Designing a Minibinder for an Actinomycete CGNR Zinc Finger Protein

How does a small protein grip a surface crowded with carboxylates? Such groups are well hydrated, and covering them is costly unless the water they lose is replaced. This is the problem posed by our site, on a CGNR zinc finger domain-containing protein from Actinomycetes, where glutamates and aspartates lie across helices and loops beside a cysteine-rich patch. All structures and outcomes here are computed predictions, and none comes from an assay.

The target sequence is: MFTVPLLDLSCLVEFVNEYADRPRAVADEQAAPYPDASELLAWPGGFPEHTLADLAGVANAIYGVFSSAGEGRALDELNVVLRSTGPTPVATESGLRWTVDRPEGVLPAALATCVLDWLLNHGQARIGTCGASHCVDVYADASPAGRRVFCSSTCLNRHKVAAHRRRRSRSREQPG

The starting binder, 67 residues long, is: SKYEISPAKLARLSPNAKAVYRFFRQFRGDKDATIAALRRYKAENGRPPLSYNRKERLYKRIRRHAQ

Folding the sequences together gives this model.
């Protein structure tokens, strides 16, 4: 039995956006070295042994959870990761914890259970990938309104400028 | 100095992170100046733009490394 650490979703989002293929391609970093995953995740204690391919693979799987949210398939994609690692819930005085049977399952389960816990508290309508051109980063929206579709205010502002320009062009071409 | 990072950490930086590190030192840790300089650098070199959130994450990572 191997204990699955609790991760902050913000650390998970940073890890996914640095390791997943799509964000790296858009950032022109497909061939670049990867940042230290243990530091990105604020991993408690010893980081499990993984190849870079393993880290990128799990990041891509979690990216798929976020990118599937708009189609209502985020839970389906999350369950693929949960099923493959088989985390067992454990009641503790400090709350819910998870264990896995194999050491190589610790990292994927930590990511999947982190997303699961967050979705149980906020709902899947609050995750996604950025809607801005030139950005594919994942995001999680804890704001009260829950209407975020962009990874940042800068991406939102760039979208608003483009949409305004399109409406002005259309208005000039429309009769009366 | 307080704006430098170890050679081991420097070797692991992506090209974008290395650029952030150079501007971080140039502007003595000023966040807004560092991020603005990165944006200009990317544009001037014909490189794809980065989202603000990614630029901010890179800055914060460099700042953590320099402590």
């Amino acid at each position: 039995m191997f204990t699955v650490p609790l991760l902050d979703l913000s650390c998970l989002v940073e890890f996914v956006n640095e390791y997943a293929d799509r964000p790296r391609a858009v950032a022109d970093e497909q061939a670049a070295p990867y940042p230290d995953a243990s530091e990105l995740l604020a991993w408690p204690g010893g980081f499990p042994e993984h190849t870079l391919a393993d880290l990128a693979g799990v990041a891509n799987a979690i990216y798929g959870v976020f990118s599937s949210a708009g189609e209502g398939r985020a839970l389906d994609e999350l369950n693929v990761v949960l099923r493959s690692t088989g985390p067992t819930p454990v009641a503790t005085e400090s709350g819910l914890r998870w264990t896995v049977d194999r050491p190589e399952g610790v990292l994927p389960a930590a990511l999947a259970t982190c997303v699961l816990d967050w979705l149980l508290n906020h709902g899947q309508a609050r995750i996604g990938t950025c809607g801005a051109s030139h950005c594919v980063d994942v995001y999680a929206d804890a704001s009260p309104a829950g209407r975020r579709v962009f990874c940042s205010s800068t991406c939102l502002n760039r979208h608003k400028v483009a949409a305004h320009r399109r409406r002005r062009s259309r208005s000039r071409e429309q009769p009366g | 100095s307080k704006y430098e990072i170890s050679p081991a950490k420097l070797a692991r930086l992506s090209p974008n992170a290395k650029a952030v590190y150079r501007f971080f030192r140039q502007f003595r840790g000023d966040k807004d100046a560092t991020i603005a300089a990165l944006r200009r650098y990317k544009a001037e070199n014909g490189r794809p733009p980065l989202s603000y959130n990614r630029k901010e994450r890179l800055y914060k990572r460099i700042r953590r490394h320099a402590q």

Each candidate makes one edit to the best design so far, and every edited residue belongs to the binder.

Candidate 1. The edit p.Arg57Trp replaces a helix 4 arginine that forms salt bridges with target Glu18 and Asp137 and rests against Glu14 and Asn17. In summary, the prediction is a large setback. No reliable binding mode emerges, probably because a bulky, neutral indole cannot satisfy the carboxylates.

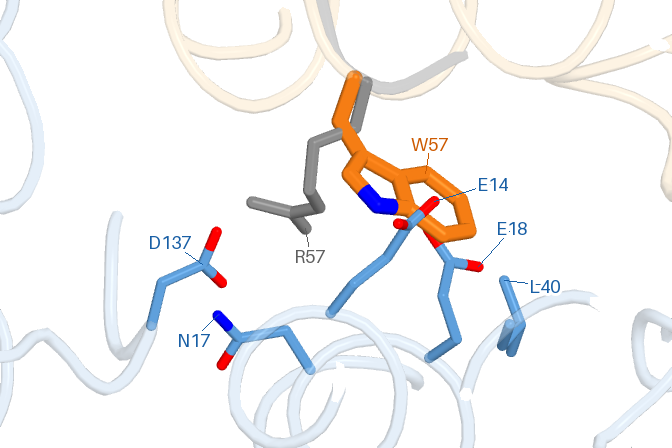
The edit p.Arg57Trp is overlaid on the earlier pose near target Glu14, Asn17, Glu18 and Asp137, with the old side chain gray, the new one orange and target residues blue. Dashes in these pictures mark polar contacts in a single prediction; the text goes by what most predictions agree on, which may be fewer bonds.

Candidate 2. In helix 1, p.Arg12His changes a residue lying against target Asp36. This candidate should come out about level with the best design so far, and it is not kept. Histidine only grazes target Pro33, while binder Arg61 gains contact with Glu18. The Asp36 contact appears dispensable.

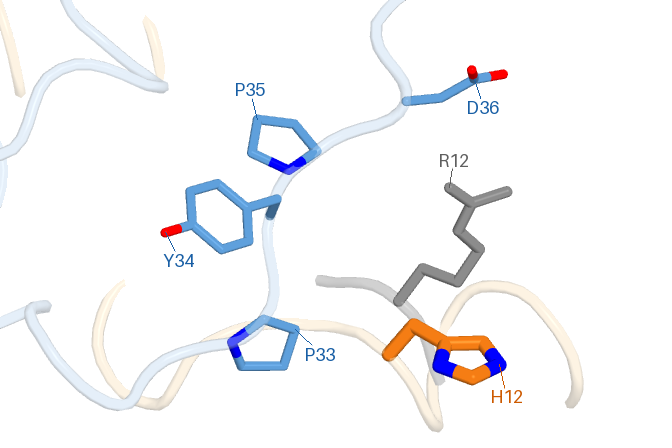
The edit p.Arg12His is shown with target Pro33, Tyr34, Pro35 and Asp36.

Candidate 3. Here we examine p.Lys9Gln, at a helix 1 lysine that just brushes target Glu39. Predicted binding is essentially unaffected, so lysine stays. Glutamine makes no lasting contact, suggesting that a charge this peripheral contributes little.

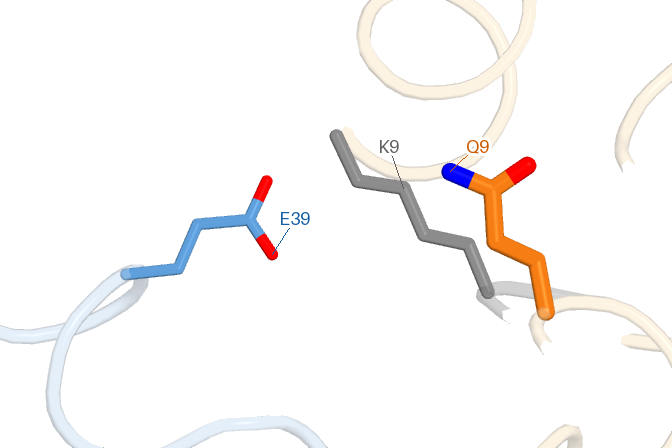
The edit p.Lys9Gln is shown with target Glu39.

Candidate 4. We assess p.Leu58Gly, which removes a helix 4 side chain in marginal contact with target Glu18. The binder is predicted to perform far worse than the best design so far. It has no dependable pose, which so small a lost contact does not explain. Glycine may destabilize the helix or deprive the binder of internal packing.

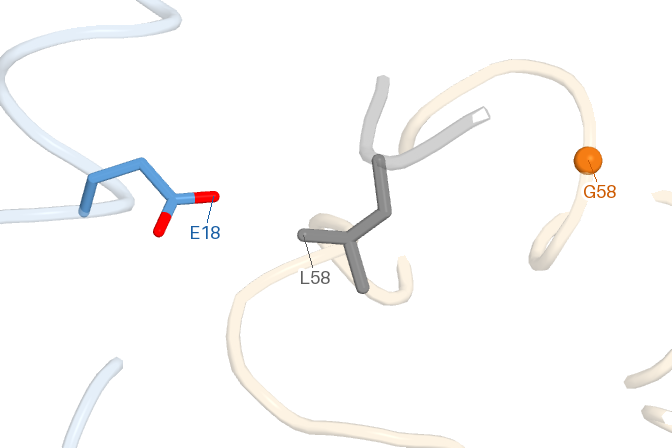
The edit p.Leu58Gly is overlaid on the earlier pose beside target Glu18.

Candidate 5. The edit p.Asn16Leu alters a helix 2 residue that sits against target Glu29 and hydrogen-bonds to it and to the backbone of Ala27. The computed verdict is a severe setback. The complex cannot be modelled with confidence. Leucine is similar in size but has no amide, so it likely leaves these polar groups without a partner.

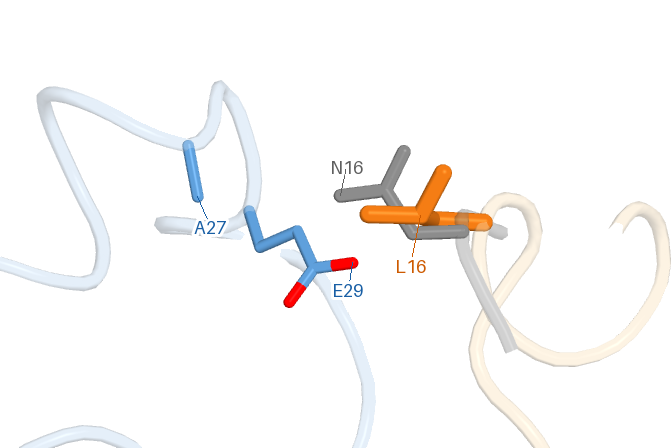
The edit p.Asn16Leu is overlaid on the earlier pose beside target Ala27 and Glu29.

Candidate 6. Next, p.Ile5Val shortens a loop residue that has no persistent contact with the target. The candidate is expected to finish roughly even with the best design so far, and it is set aside. Valine also stays clear of the target, so trimming one carbon presumably matters little.

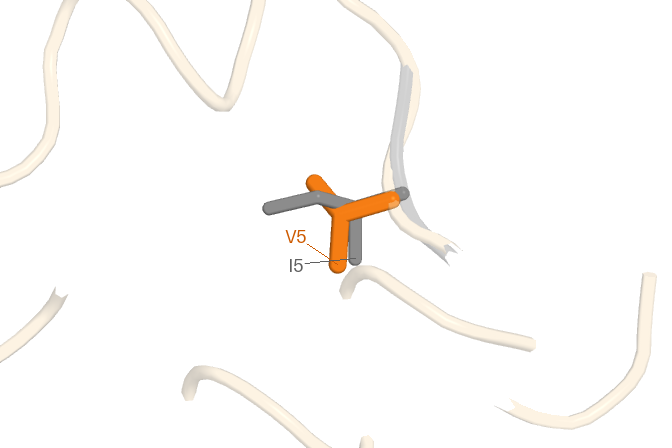
The edit p.Ile5Val is shown with the old binder overlaid on the new pose and no target residue near enough to draw.

Candidate 7. Consider p.Tyr52Pro, at the start of helix 4, where tyrosine leans on target Ser152 and Thr154. Predicted binding is enhanced, and the edit is carried forward. Proline nestles against target Thr154, Cys155 and Arg158, while binder Asn53 gains a hydrogen bond to Asp137 and contact with Ser152. There are costs: binder Lys55 approaches the like-charged Arg158, Pro48 loses contact with Asp28, and Arg57 with Glu14 and Asn17. Proline suits a helix's first turn, and its compact ring may seat this end better.

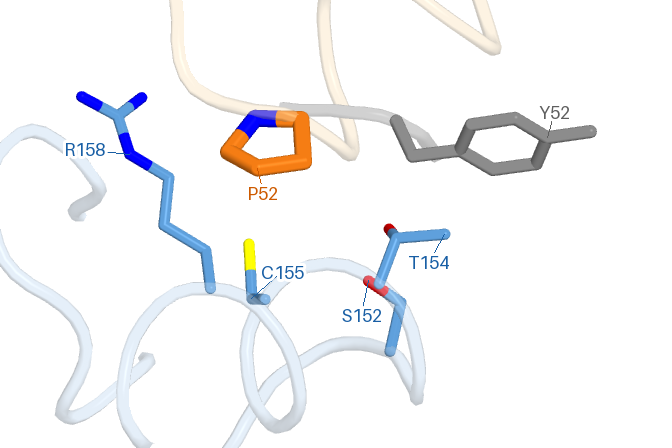
The edit p.Tyr52Pro is shown with target Ser152, Thr154, Cys155 and Arg158.

Candidate 8. We assess p.Arg57Pro, further along helix 4, where arginine still pairs with target Glu18 and Asp137. In the model, the binder greatly underperforms the best design so far. No credible pose results. As with tryptophan, losing the charge is a likely cause, and proline within a helix may also distort the backbone.

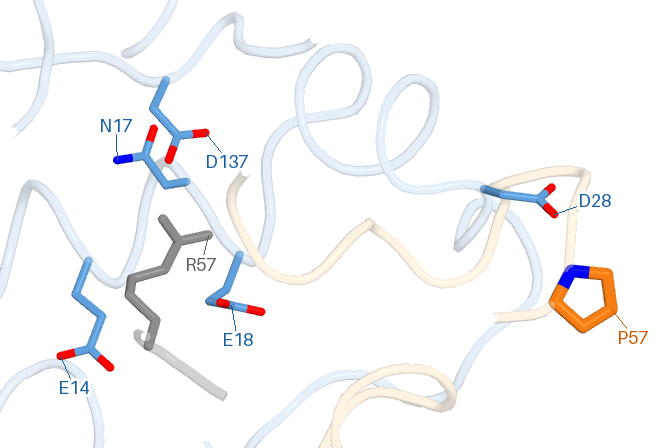
The edit p.Arg57Pro is overlaid on the earlier pose near target Glu14, Asn17, Glu18 and Asp137.

Candidate 9. The edit p.Leu13Ile swaps isomers at a loop position that skims target Pro33. The prediction amounts to a major setback. The binder finds no convincing placement, and the contacts do not say why. Branching nearer the backbone might disturb the loop next to binder Ser14, which hydrogen-bonds to target Glu29.

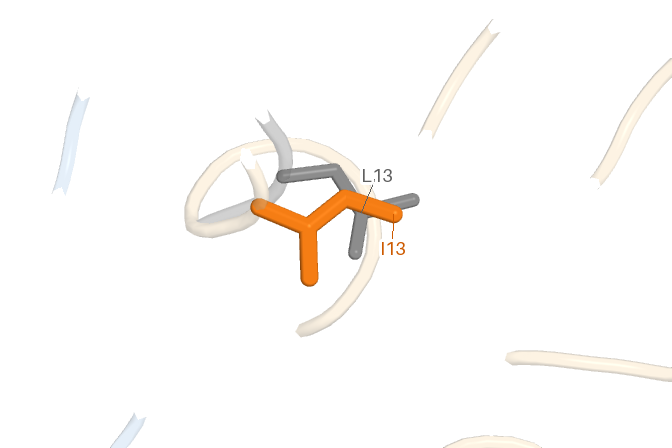
The edit p.Leu13Ile is overlaid on the earlier pose, with no target residue near enough to draw.

Candidate 10. With p.Ala11Leu, we enlarge a helix 1 residue that also only skirts target Pro33. This candidate should fall far behind the best design so far. Its modelled pose is unreliable. The contacts offer no explanation, although leucine could crowd the binder's own fold.

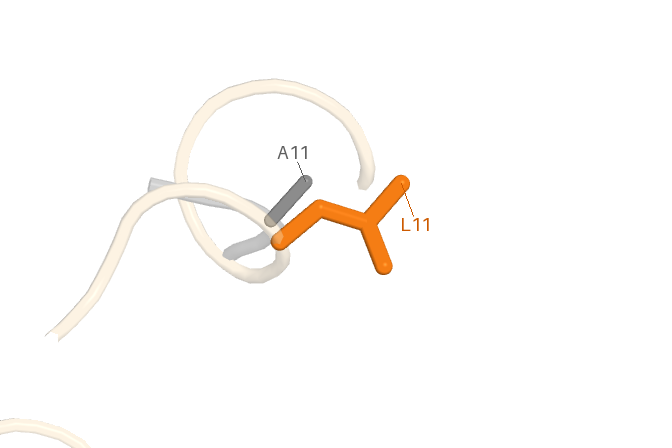
The edit p.Ala11Leu is overlaid on the earlier pose, with no target residue close enough to appear.

Candidate 11. Here p.His65Tyr is examined, near the end of helix 4, where histidine scarcely reaches target Glu39. Computed binding improves, and tyrosine is retained. It rests against Glu39 and hydrogen-bonds to it. Binder Arg57 regains contact with target Glu14, while binder Arg64 loses its salt bridge to that residue. The longer side chain plausibly brings a donor within reach of Glu39.

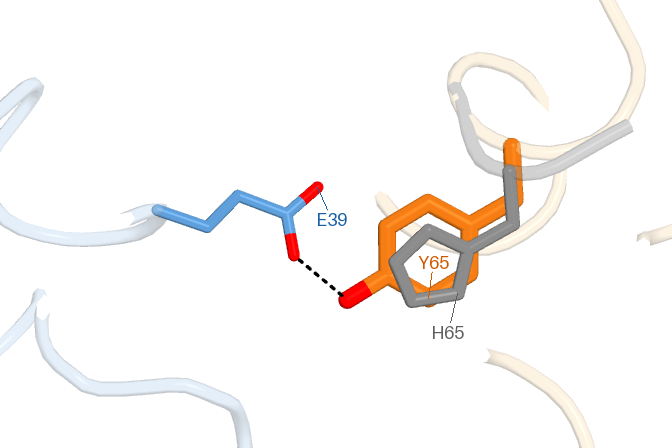
The edit p.His65Tyr is shown with target Glu39.

Candidate 12. We assess p.Tyr65Phe, which removes the hydroxyl from the tyrosine bonded to target Glu39. The binder is predicted to do much worse than the best design so far. Phenylalanine, like histidine, makes only glancing contact. Since this edit isolates the hydroxyl, we infer that an aromatic ring needs a well-placed donor here.

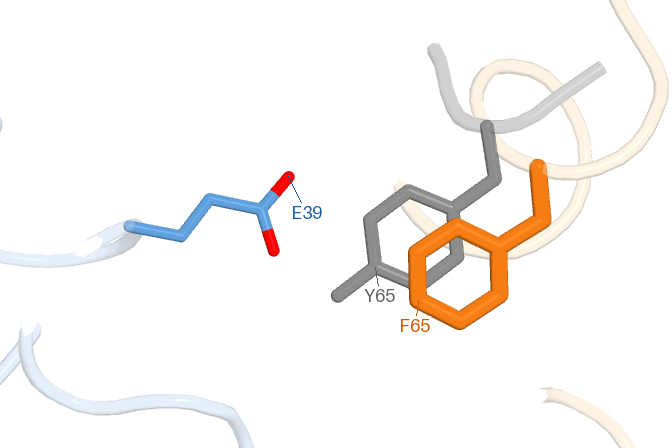
The edit p.Tyr65Phe is shown with target Glu39.

Candidate 13. The edit p.Asn53Tyr replaces a helix 4 residue that hydrogen-bonds to target Asp137 and touches Cys151 and Ser152. The predicted result is a large setback. Tyrosine lies against the same residues but loses the hydrogen bond. A donor apparently helps only when its geometry fits, and the ring may cover Asp137 without satisfying it.

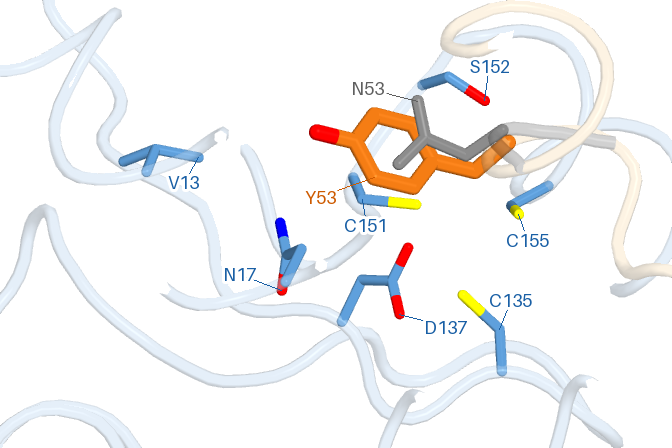
The edit p.Asn53Tyr is shown with target residues including Cys135, Asp137, Cys151 and Ser152.

Candidate 14. In helix 4, p.Arg54Lys changes an arginine that now forms salt bridges with target Glu18 and Glu29, contacts Ala27 and hydrogen-bonds to the Asn17 backbone. The candidate should come out ahead of the best design so far, and it takes that design's place. Lysine keeps the salt bridges and the Ala27 contact but gives up the backbone bond. The contacts alone do not explain the gain; perhaps the smaller charged group fits more easily between the glutamates.

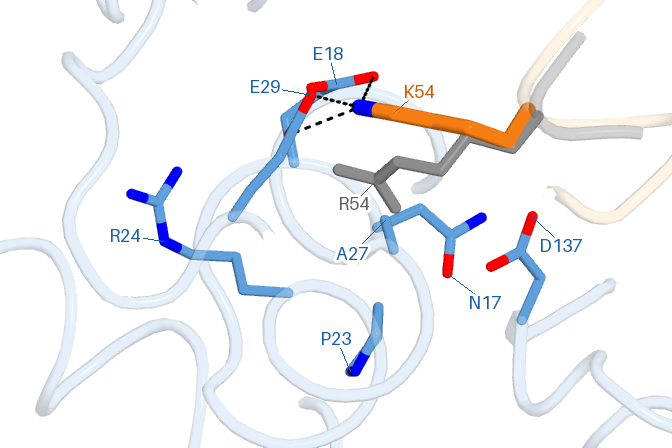
The edit p.Arg54Lys is shown with target residues including Asn17, Glu18, Ala27 and Glu29.

Candidate 15. Here we examine p.Arg47Leu, at a loop arginine that forms a salt bridge with target Asp28. Predicted binding is largely unaffected, and arginine remains. Leucine has no stable target contact, and binder Pro48 also loses touch with Asp28. This ion pair may be exposed enough that water readily replaces it.

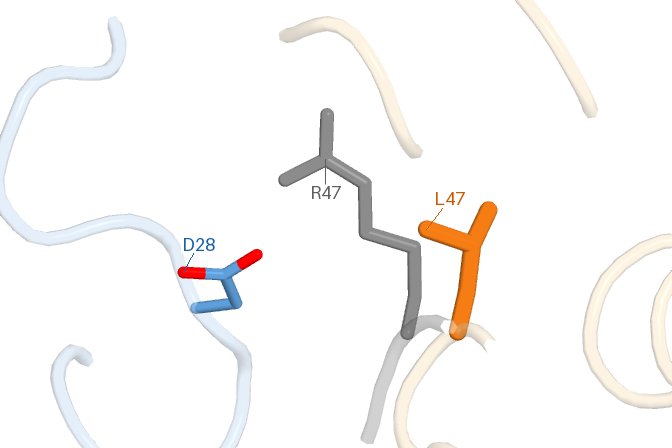
The edit p.Arg47Leu is shown with target Asp28.

The best design overall combines p.Tyr52Pro, p.His65Tyr and p.Arg54Lys. It is predicted to bind far better than the starting design, with a confidently modelled interface.

Its sequence is: SKYEISPAKLARLSPNAKAVYRFFRQFRGDKDATIAALRRYKAENGRPPLSPNKKERLYKRIRRYAQ

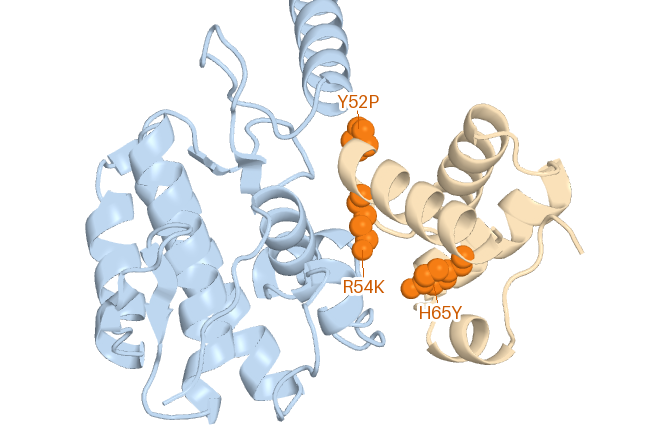
The whole final complex is shown with the target pale blue, the binder pale orange and the side chains that differ from the start as orange spheres.

What does this target want from a binder? The predictions favor a helix that presents positive charge to the acidic surface: Lys54 to target Glu18 and Glu29, and Arg57 to Glu18 and Asp137. Binder Arg61 pairs with Glu14 and Glu18, and Arg64 with Glu39, though neither is tested by an edit. The predictions also favor precisely placed donors: binder Asn16 for target Ala27 and Glu29, Asn53 for Asp137, and Tyr65 for Glu39. At the start of the helix, they prefer a compact Pro52 against target Thr154, Cys155 and Arg158.

The arginines or lysine at binder positions 9, 12 and 47 appear individually expendable, so charge seems to count only where it is well placed. The predictions argue against removing the charge at 57, trading the donors for side chains that cannot make the same bonds, or assuming that Ala11, Leu13 and Leu58 are free to change because they hardly meet the target.